The target is N-formylglutamate amidohydrolase from Alphaproteobacteria.

Target sequence: MTRAVAVENAEGAGPFVFVCDHASNFFPPPYDTSLGITDADKIAHIAWDPGALGVARGLAKSLDAPLVHTTVSRLIIDCNREENRADLIPCLSETTRIAGNQNLSADEKAFRLDLAHRPFHDAIDKVISQRLDRGLPTAVVSIHSFTPVYKGVSRPWEIGLIYDRDRRLADPVLEALRAHGGLTVGDNEPYAPSDGVYYTIRRHGEDRKLPCLMIEIRNDEVKTPEEEMRWSGLLAPVLNAAAEGGLNA

Starting minibinder: SDSEQMLRMYRAIWYALNGGDSKLAMRRARALLRFTASVRAAGDFDDLAELNSYERWAKMVLRELEAE

The two are predicted to dock like this:
Amino acid sequence: MTRAVAVENAEGAGPFVFVCDHASNFFPPPYDTSLGITDADKIAHIAWDPGALGVARGLAKSLDAPLVHTTVSRLIIDCNREENRADLIPCLSETTRIAGNQNLSADEKAFRLDLAHRPFHDAIDKVISQRLDRGLPTAVVSIHSFTPVYKGVSRPWEIGLIYDRDRRLADPVLEALRAHGGLTVGDNEPYAPSDGVYYTIRRHGEDRKLPCLMIEIRNDEVKTPEEEMRWSGLLAPVLNAAAEGGLNA
Amino acid sequence: SDSEQMLRMYRAIWYALNGGDSKLAMRRARALLRFTASVRAAGDFDDLAELNSYERWAKMVLRELEAE
């Protein structure tokens, strides 16, 4: 992969724009050797959100929506963090030290921002702005996955909905998922906006006054393409119904 | 130093890629390949893994863009 961001179905006419901040565990040279992490670390949940891109692609296809996603690991630079945060380029993820991220020069930090962070957010801005210029209804949904056990603590939710002040999607989606049965649905779990992991949706959804939602699926629920399709198949009608209820106004 | 020059050339390729200028990216990738070949032939380098990493990157860029 020679570009740090990808845009799929850019002309999609459906009411959603899907984003996937942690879509890839690709480490382009020289980051494939310079970060001081093992091959096991590169495929672990600290490097990316396993299964999230597959679910996002299924949703984008089903709902005829654009999808904007990263193509390099969050361990190089986390696109779901503000530029001034200490964990923008993490030196520690869960219990794993990322030695190659310690004591970075200002030039290297600037380069990593230009490598992935700025292109990702510029692509999202462009897709959204083009849709608004065309008068298309636009809701922004991010797709993430999370580990079942984090720092020794079990996480019982198969899926969590993360939202702040804009509840136009969160409320009907929570209601529909809870009515589905057989799911433990997180309401600002496993994460909340106050945890500092809500940058992309705040920037492109909340701050633009667009309907928005961050979705977290437990990664043991999305280990195969079939499981990814099952989740996109479950979520697509739920999201579509929520959009029809809130976006027609 | 040769290491500093390779890093500058490497970064220049990324800027061309992100700017959508495939011709410039290919031109810069070929220049980096020539430079790494020169460094390798001279035998005066401190970090073989670094040299190999830049060479591998430049080849990957050319391979992907030439296939387009």

All structures and changes in binding described here are computed, and none has been confirmed by measurement.

Is there any binding penalty from p.Leu17Pro, which replaces a leucine on the binder's first helix that rests against target Thr2? Yes, a penalty is predicted, and the starting design remains the reference against which variants are compared. The variant cannot be placed reliably on the target. Proline lacks the backbone NH that a helix needs, so it probably distorts this one.

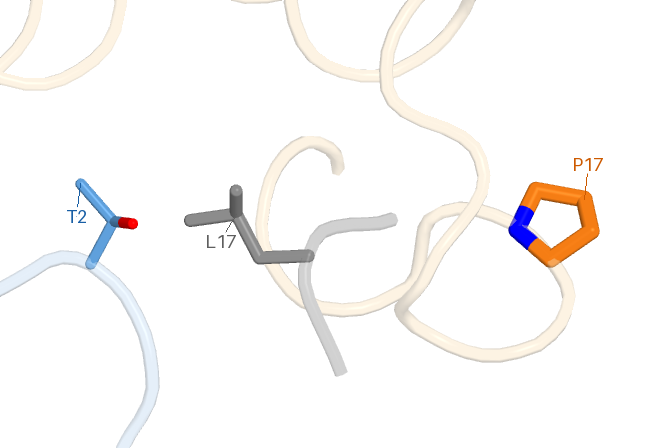
The p.Leu17Pro variant is laid onto the earlier pose beside target Thr2, with the old side chain gray, the new one orange and the target blue. Throughout, dashed lines are the polar contacts of just the one model drawn; the text counts only contacts that most of the models share.

Binder Leu65, on the third helix, has no lasting contact with the target, so would you expect p.Leu65Asn to help engagement? No, predicted engagement seems unaffected, and the swap is not kept. Asn65 forms a hydrogen bond to target Thr2, but an exposed bond may do little more than replace one to water.

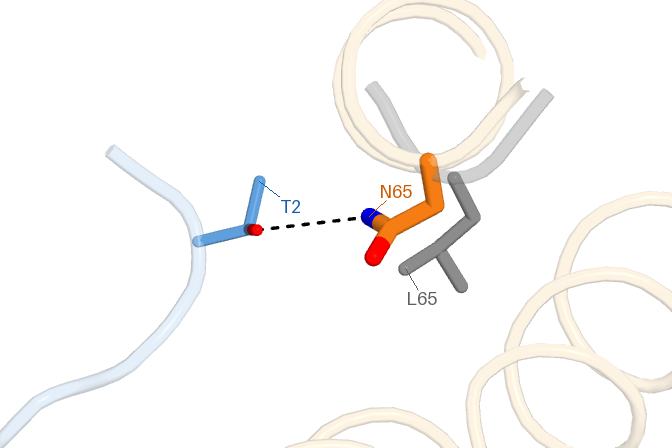
The p.Leu65Asn swap is shown with target Thr2.

Is binding gained or reduced with p.Tyr10Thr/p.Arg11Tyr? Binder Tyr10 hydrogen-bonds to the backbone of target Pro29 and lies against Pro29, Pro30 and Phe111, while binder Arg11 forms a salt bridge with target Glu108 and also touches Phe111.

Predicted binding is reduced, and the reference stands. No dependable complex emerges. Tyrosine cannot supply the salt bridge, and threonine is short and less suited to a helix, so either swap could be responsible.

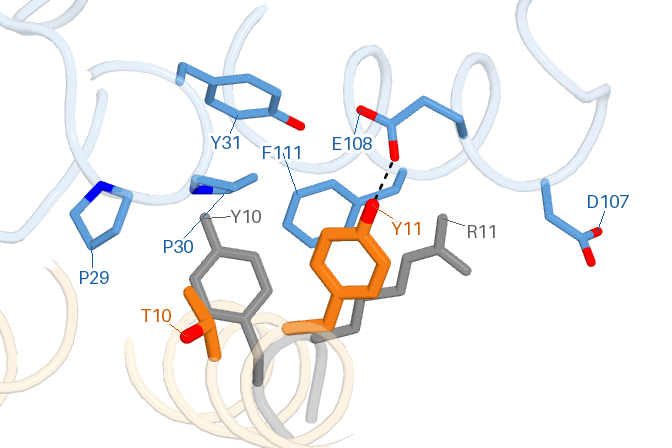
The p.Tyr10Thr/p.Arg11Tyr swaps are shown with target Pro29, Pro30, Asp107, Glu108 and Phe111.

Binder Gly20 sits in a loop without steady target contact, and Trp57, on the third helix, leans on target Pro29. True or false: with p.Gly20Gln/p.Trp57Val, the binder no longer binds as well as the reference? True, it is predicted to bind less well, and both swaps are dropped. Its position on the target becomes uncertain. Valine offers no flat ring to lay against proline, though the loop may also need glycine's flexibility.

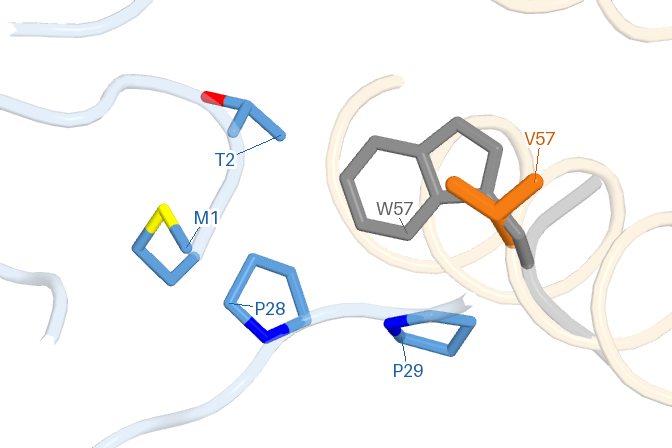
The p.Trp57Val swap is shown with target Met1, Thr2, Pro28 and Pro29.

How does p.Ser53Gly/p.Val61Ile alter recognition, given that binder Ser53 touches target Pro30 and binder Val61 touches target Thr2? Predicted recognition worsens, so the reference is unchanged. The model settles on no clear binding arrangement. Glycine may loosen the third helix, or isoleucine may crowd Thr2; this pair cannot separate the two.

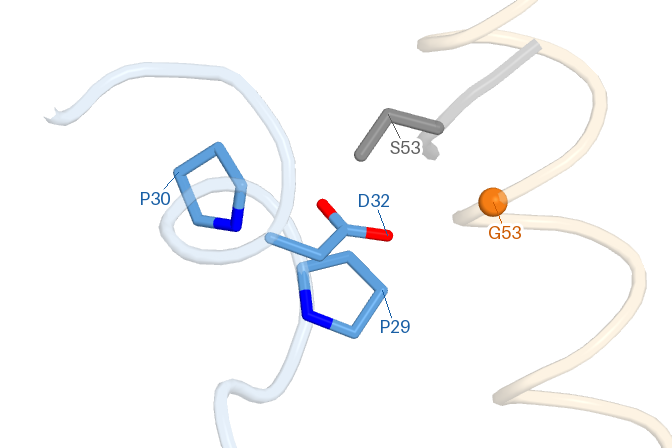
The p.Ser53Gly swap is shown with target Pro29, Pro30 and Asp32.

Is p.Leu65Met, another swap of the binder leucine that lacks a steady target contact, predicted to give the better binder? No, it is predicted to be comparable, and leucine stays. Met65 only grazes target Thr2. Together with the asparagine result, this suggests a peripheral position that accepts polar and nonpolar side chains alike.

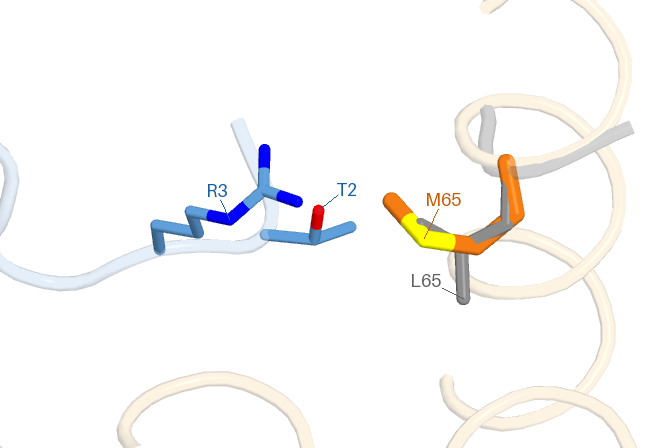
The p.Leu65Met swap is shown with target Thr2 and Arg3.

Is there any binding penalty from p.Leu17Ile/p.Thr36Ile, where binder Leu17 meets target Thr2 and binder Thr36, on the second helix, makes no regular contact? None is predicted, and no bonus either, so neither is adopted. Ile17 touches target Thr2 and Arg3, while Ile36 stays off the interface. Unlike proline, isoleucine presumably preserves both the helix and the nonpolar contact.

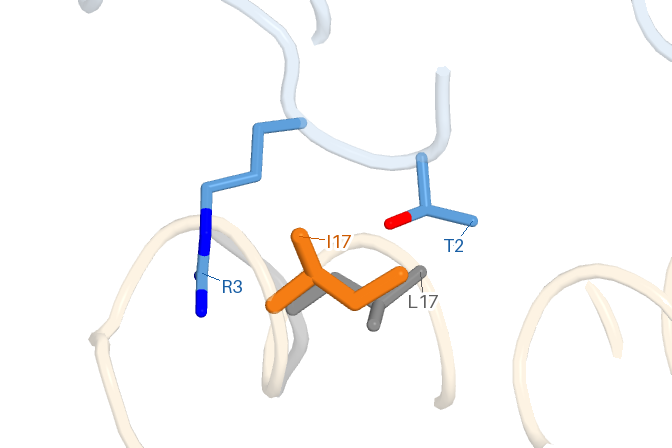
The p.Leu17Ile swap is shown with target Thr2 and Arg3.

Binder Glu64 lies against target Met1 and Thr2, hydrogen-bonding to the Met1 backbone and to Thr2. Would you expect p.Glu64Asp to help engagement? No, it seems unaffected in the prediction, and glutamate is retained. The shorter Asp64 still touches Thr2 but loses the hydrogen bonds, so those particular bonds appear dispensable in this design.

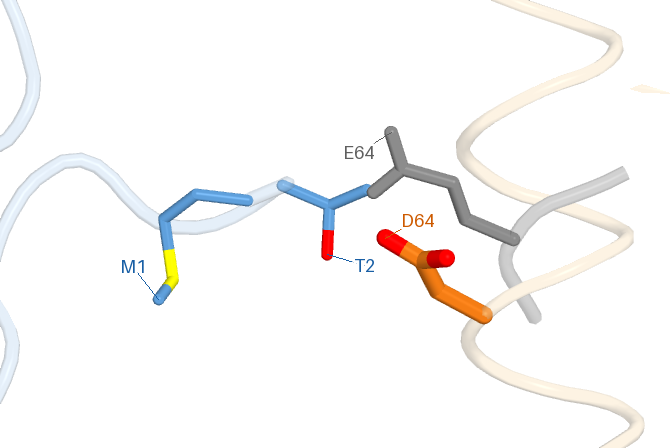
The p.Glu64Asp swap is shown with target Met1 and Thr2.

Is binding gained or reduced with p.Arg11Lys, at the binder arginine that pairs with target Glu108 and rests on Phe111? It is predicted to be reduced, and arginine stays. The complex can no longer be modelled with confidence. Positive charge alone is evidently not enough: arginine's flat guanidinium group probably matters, since it can grip a carboxylate with paired hydrogen bonds and lie against an aromatic ring.

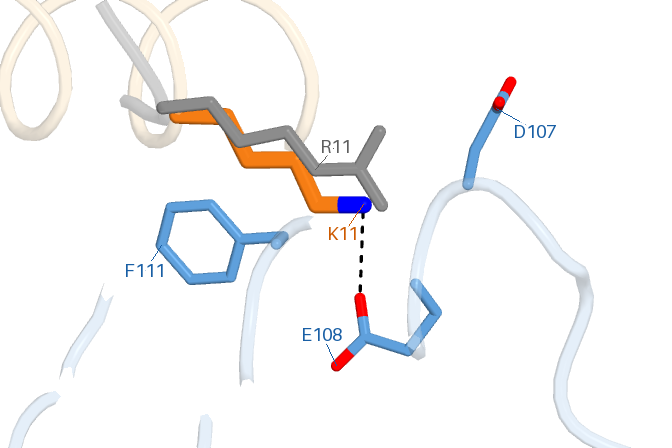
The p.Arg11Lys swap is shown with target Asp107, Glu108 and Phe111.

True or false: with p.Val61Ser, which replaces a binder valine in contact with target Thr2, the binder no longer binds as well as the reference? False; it is predicted to bind about as well, and the reference stands. Ser61 merely brushes Thr2, suggesting that valine's small nonpolar contact contributes little.

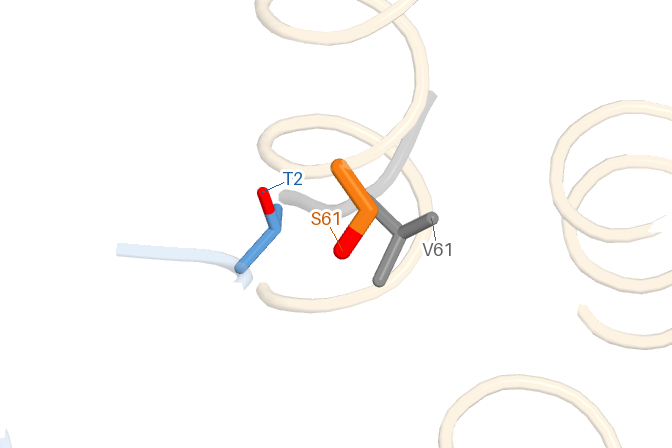
The p.Val61Ser swap is shown with target Thr2.

Binder Trp14 nestles among target Thr2, Arg3, Ala4, Pro28, Phe111 and Leu115, and binder Ser53 touches target Pro30. How does p.Trp14His/p.Ser53Tyr alter recognition? It worsens in the prediction, and the pair is discarded. No trustworthy docking is found. The smaller, more polar histidine probably underfills tryptophan's site, although a bulky tyrosine could also collide with Pro30.

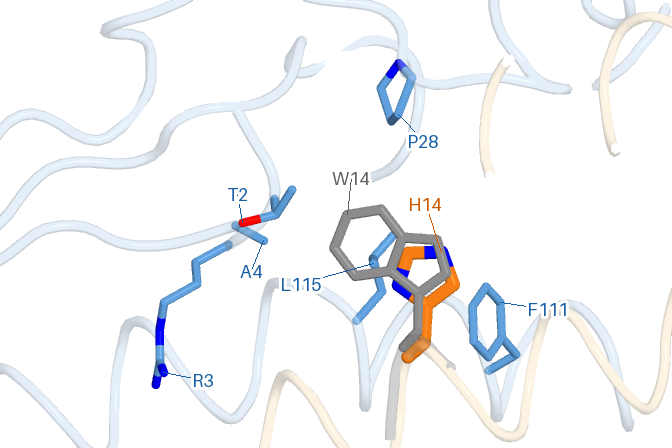
The p.Trp14His swap is laid onto the earlier pose among target Thr2, Arg3, Ala4, Pro28, Phe111 and Leu115.

Is p.Tyr10Asn/p.Trp57Phe predicted to give the better binder? Binder Tyr10 bonds to the backbone of target Pro29 and covers Pro29, Pro30 and Phe111, and binder Trp57 also lies against Pro29.

Yes, it is predicted to be better, and it becomes the reference. Asn10 keeps the backbone hydrogen bond without tyrosine's other contacts, while Phe57 reaches target Phe26, Pro28 and Pro29. Two smaller side chains may let the binder settle more closely around the prolines, but neither swap can be credited alone.

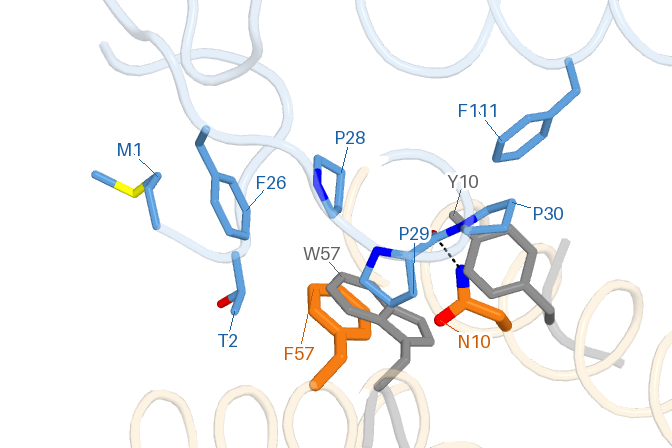
The p.Tyr10Asn/p.Trp57Phe swaps are shown with target Phe26, Pro28, Pro29, Pro30 and Phe111.

In this reference, binder Arg11 forms salt bridges with target Asp107 and Glu108 and touches Phe111, while the terminal binder Glu68 has no stable contact. Any binding penalty from p.Arg11Met/p.Glu68Phe? Yes, a large one is predicted, and neither swap is kept. The variant finds no convincing position on the target. Uncharged methionine cannot pair with the acids, a likely cause given the lysine result, though Phe68 may contribute.

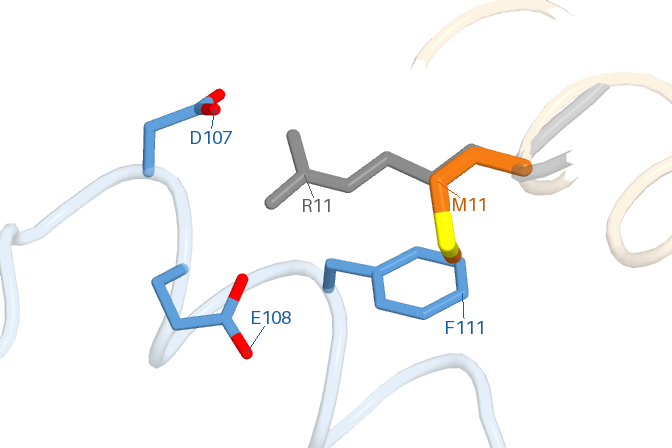
The p.Arg11Met swap is laid onto the earlier pose beside target Asp107, Glu108 and Phe111.

Would you expect p.Glu64Ala to help engagement, with binder Glu64 now resting against target Thr2 and hydrogen-bonding to its side chain and backbone? No, it is predicted to hinder engagement severely, so Glu64 stays. The modelled placement becomes unreliable. Aspartate was tolerated in the starting design even without these kinds of bonds, so what alanine lacks may be an acidic group near the target's amino terminus. The newer reference may also depend more on this position.

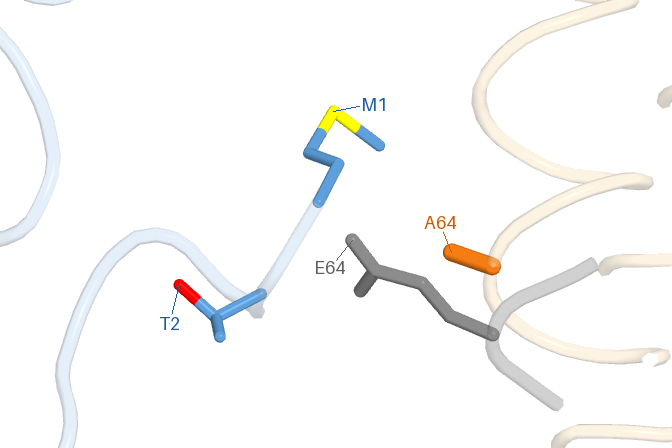
The p.Glu64Ala swap is shown with target Met1 and Thr2.

Is binding gained or reduced with p.Asp47Asn, in a binder loop that makes no steady contact with the target? A gain is predicted, and this variant becomes the reference. Asn47 stays clear of the target too, and binder Met60 loses its contact with target Thr2, so the contacts do not explain the gain. Removing a negative charge might ease repulsion from the target's acidic residues, but that is conjecture.

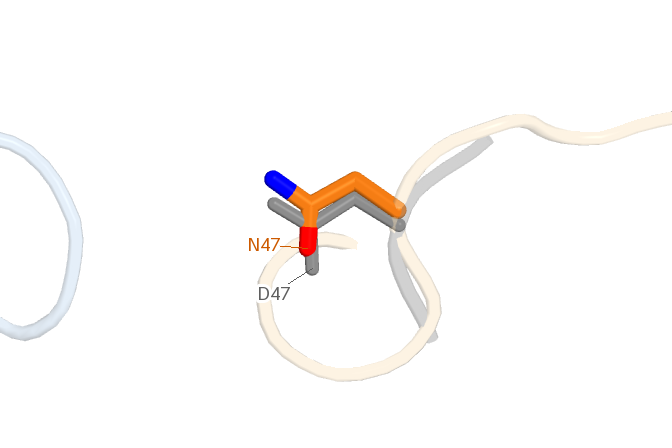
The p.Asp47Asn swap is shown with no target residue close enough to draw.

Binder Asn18 hydrogen-bonds to the backbones of target Ala4, Asp114 and Leu115, and binder Met60 now touches target Met1 and Phe26. True or false: with p.Asn18Leu/p.Met60Gln, the binder no longer binds as well as the reference? False; it is predicted to bind better, and both swaps enter the new reference.

Leu18 gives up the hydrogen bonds and lies against target Asp114. Binder Gln60 and Phe57 both meet target Thr2, while binder Trp14 loses Ala4 and Glu64 loses Met1. Leucine favors helices more than asparagine does, which may outweigh the lost bonds, or the benefit may come from the rearrangement around Thr2.

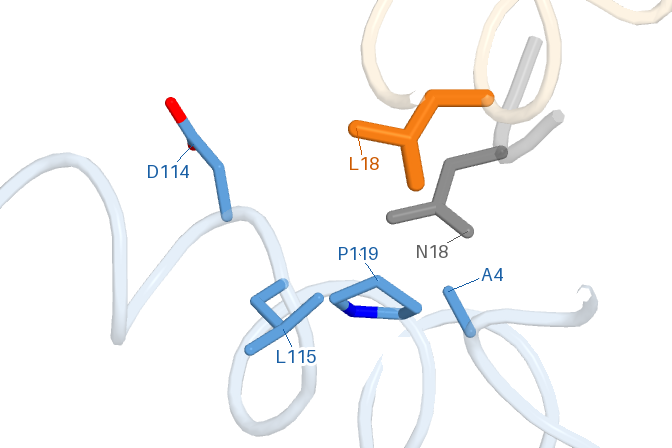
The p.Asn18Leu swap is shown with target Ala4, Asp114, Leu115 and Pro119.

How does p.Asn10Thr/p.Tyr15Ile alter recognition? Binder Asn10 bonds to the backbone of target Pro29, and binder Tyr15 lies against target Phe111 and Asp114, hydrogen-bonding to the latter.

Predicted recognition worsens sharply, and the reference holds. Thr10 scarcely reaches Pro29, Ile15 has no lasting contact, and binder Leu17 loses target Thr2. The first helix appears to give up its hold on both the proline loop and the target helix, though each swap's share is unknown.

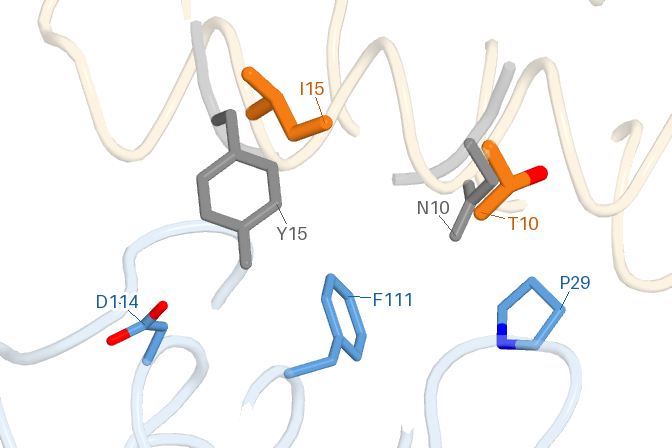
The p.Asn10Thr/p.Tyr15Ile swaps are shown with target Pro29, Phe111 and Asp114.

Is p.Asn10Tyr/p.Leu18Asn, which restores starting residues where binder Asn10 bonds to the backbone of target Pro29 and binder Leu18 touches target Asp114, predicted to give the better binder? No, it is predicted to be far worse, and it is not adopted.

Tyr10 keeps the bond and again covers target Pro29, Pro30 and Phe111. Asn18 hydrogen-bonds to Arg3 and the backbones of Asp114 and Leu115, and binder Glu64 regains Met1. However, binder Leu7 loses target Pro30, Tyr54 loses Pro29, and Phe57 loses Thr2. The restored residues may hold the binder in a less snug position despite their own added contacts.

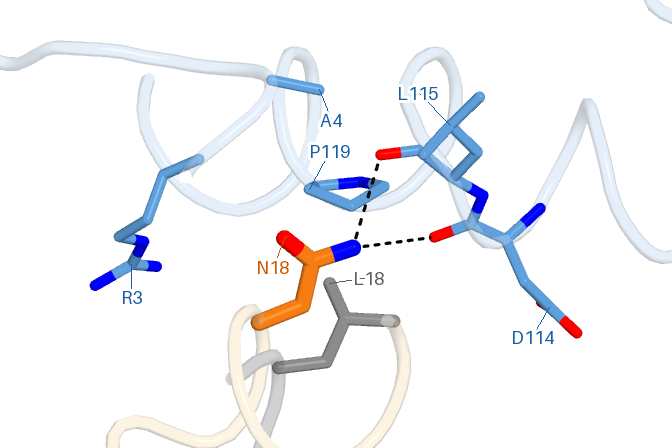
The p.Leu18Asn swap is shown with target Arg3, Ala4, Asp114, Leu115 and Pro119.

The best design overall carries p.Tyr10Asn/p.Asn18Leu/p.Asp47Asn/p.Trp57Phe/p.Met60Gln. It is predicted to bind far better than the starting design, with a confidently modelled interface.

Final sequence: SDSEQMLRMNRAIWYALLGGDSKLAMRRARALLRFTASVRAAGDFDNLAELNSYERFAKQVLRELEAE

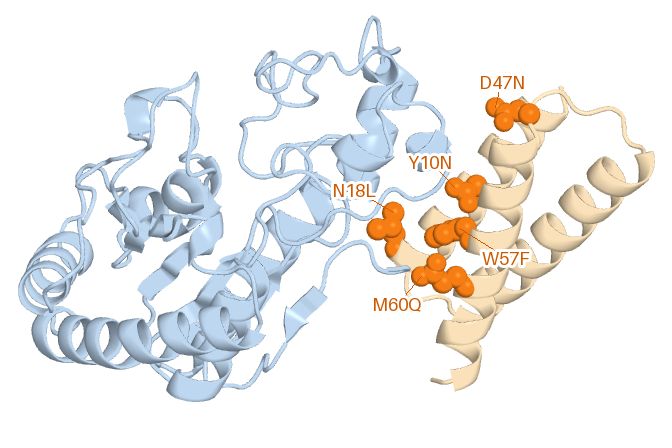
The whole final complex is shown with the target pale blue, the binder pale orange and the side chains that differ from the start as orange spheres.

What, then, does this target want from a binder? On the binder's first helix, the predictions favor Arg11 against target Glu108 and Phe111, the large ring of Trp14 between the target's amino-terminal segment, Pro28, Phe111 and Leu115, and Tyr15 against Phe111 and Asp114. They also favor a compact hydrogen-bond donor, Asn10, at the Pro29 backbone, and aliphatic side chains at binder positions 17 and 18.

On the third helix, they favor aromatic Phe57 against target Phe26 and Pro29, with Gln60 and an acid at position 64 beside Thr2. Binder Ser53 and Arg56 meet target Asp32, and Leu7 and Tyr54 cover the prolines. Position 65 appears tolerant, position 61 accepts serine, and neutral asparagine is preferred to aspartate at 47.

The predictions disfavor proline at 17, alanine at 64 and replacing Arg11, even with lysine. With less certainty, because these swaps came in pairs, they argue against smaller side chains at 14 and 15, threonine at 10, valine at 57, glycine or tyrosine at 53, and a joint return to Tyr10 and Asn18. A close fit across both helices seems to count for more than added hydrogen bonds.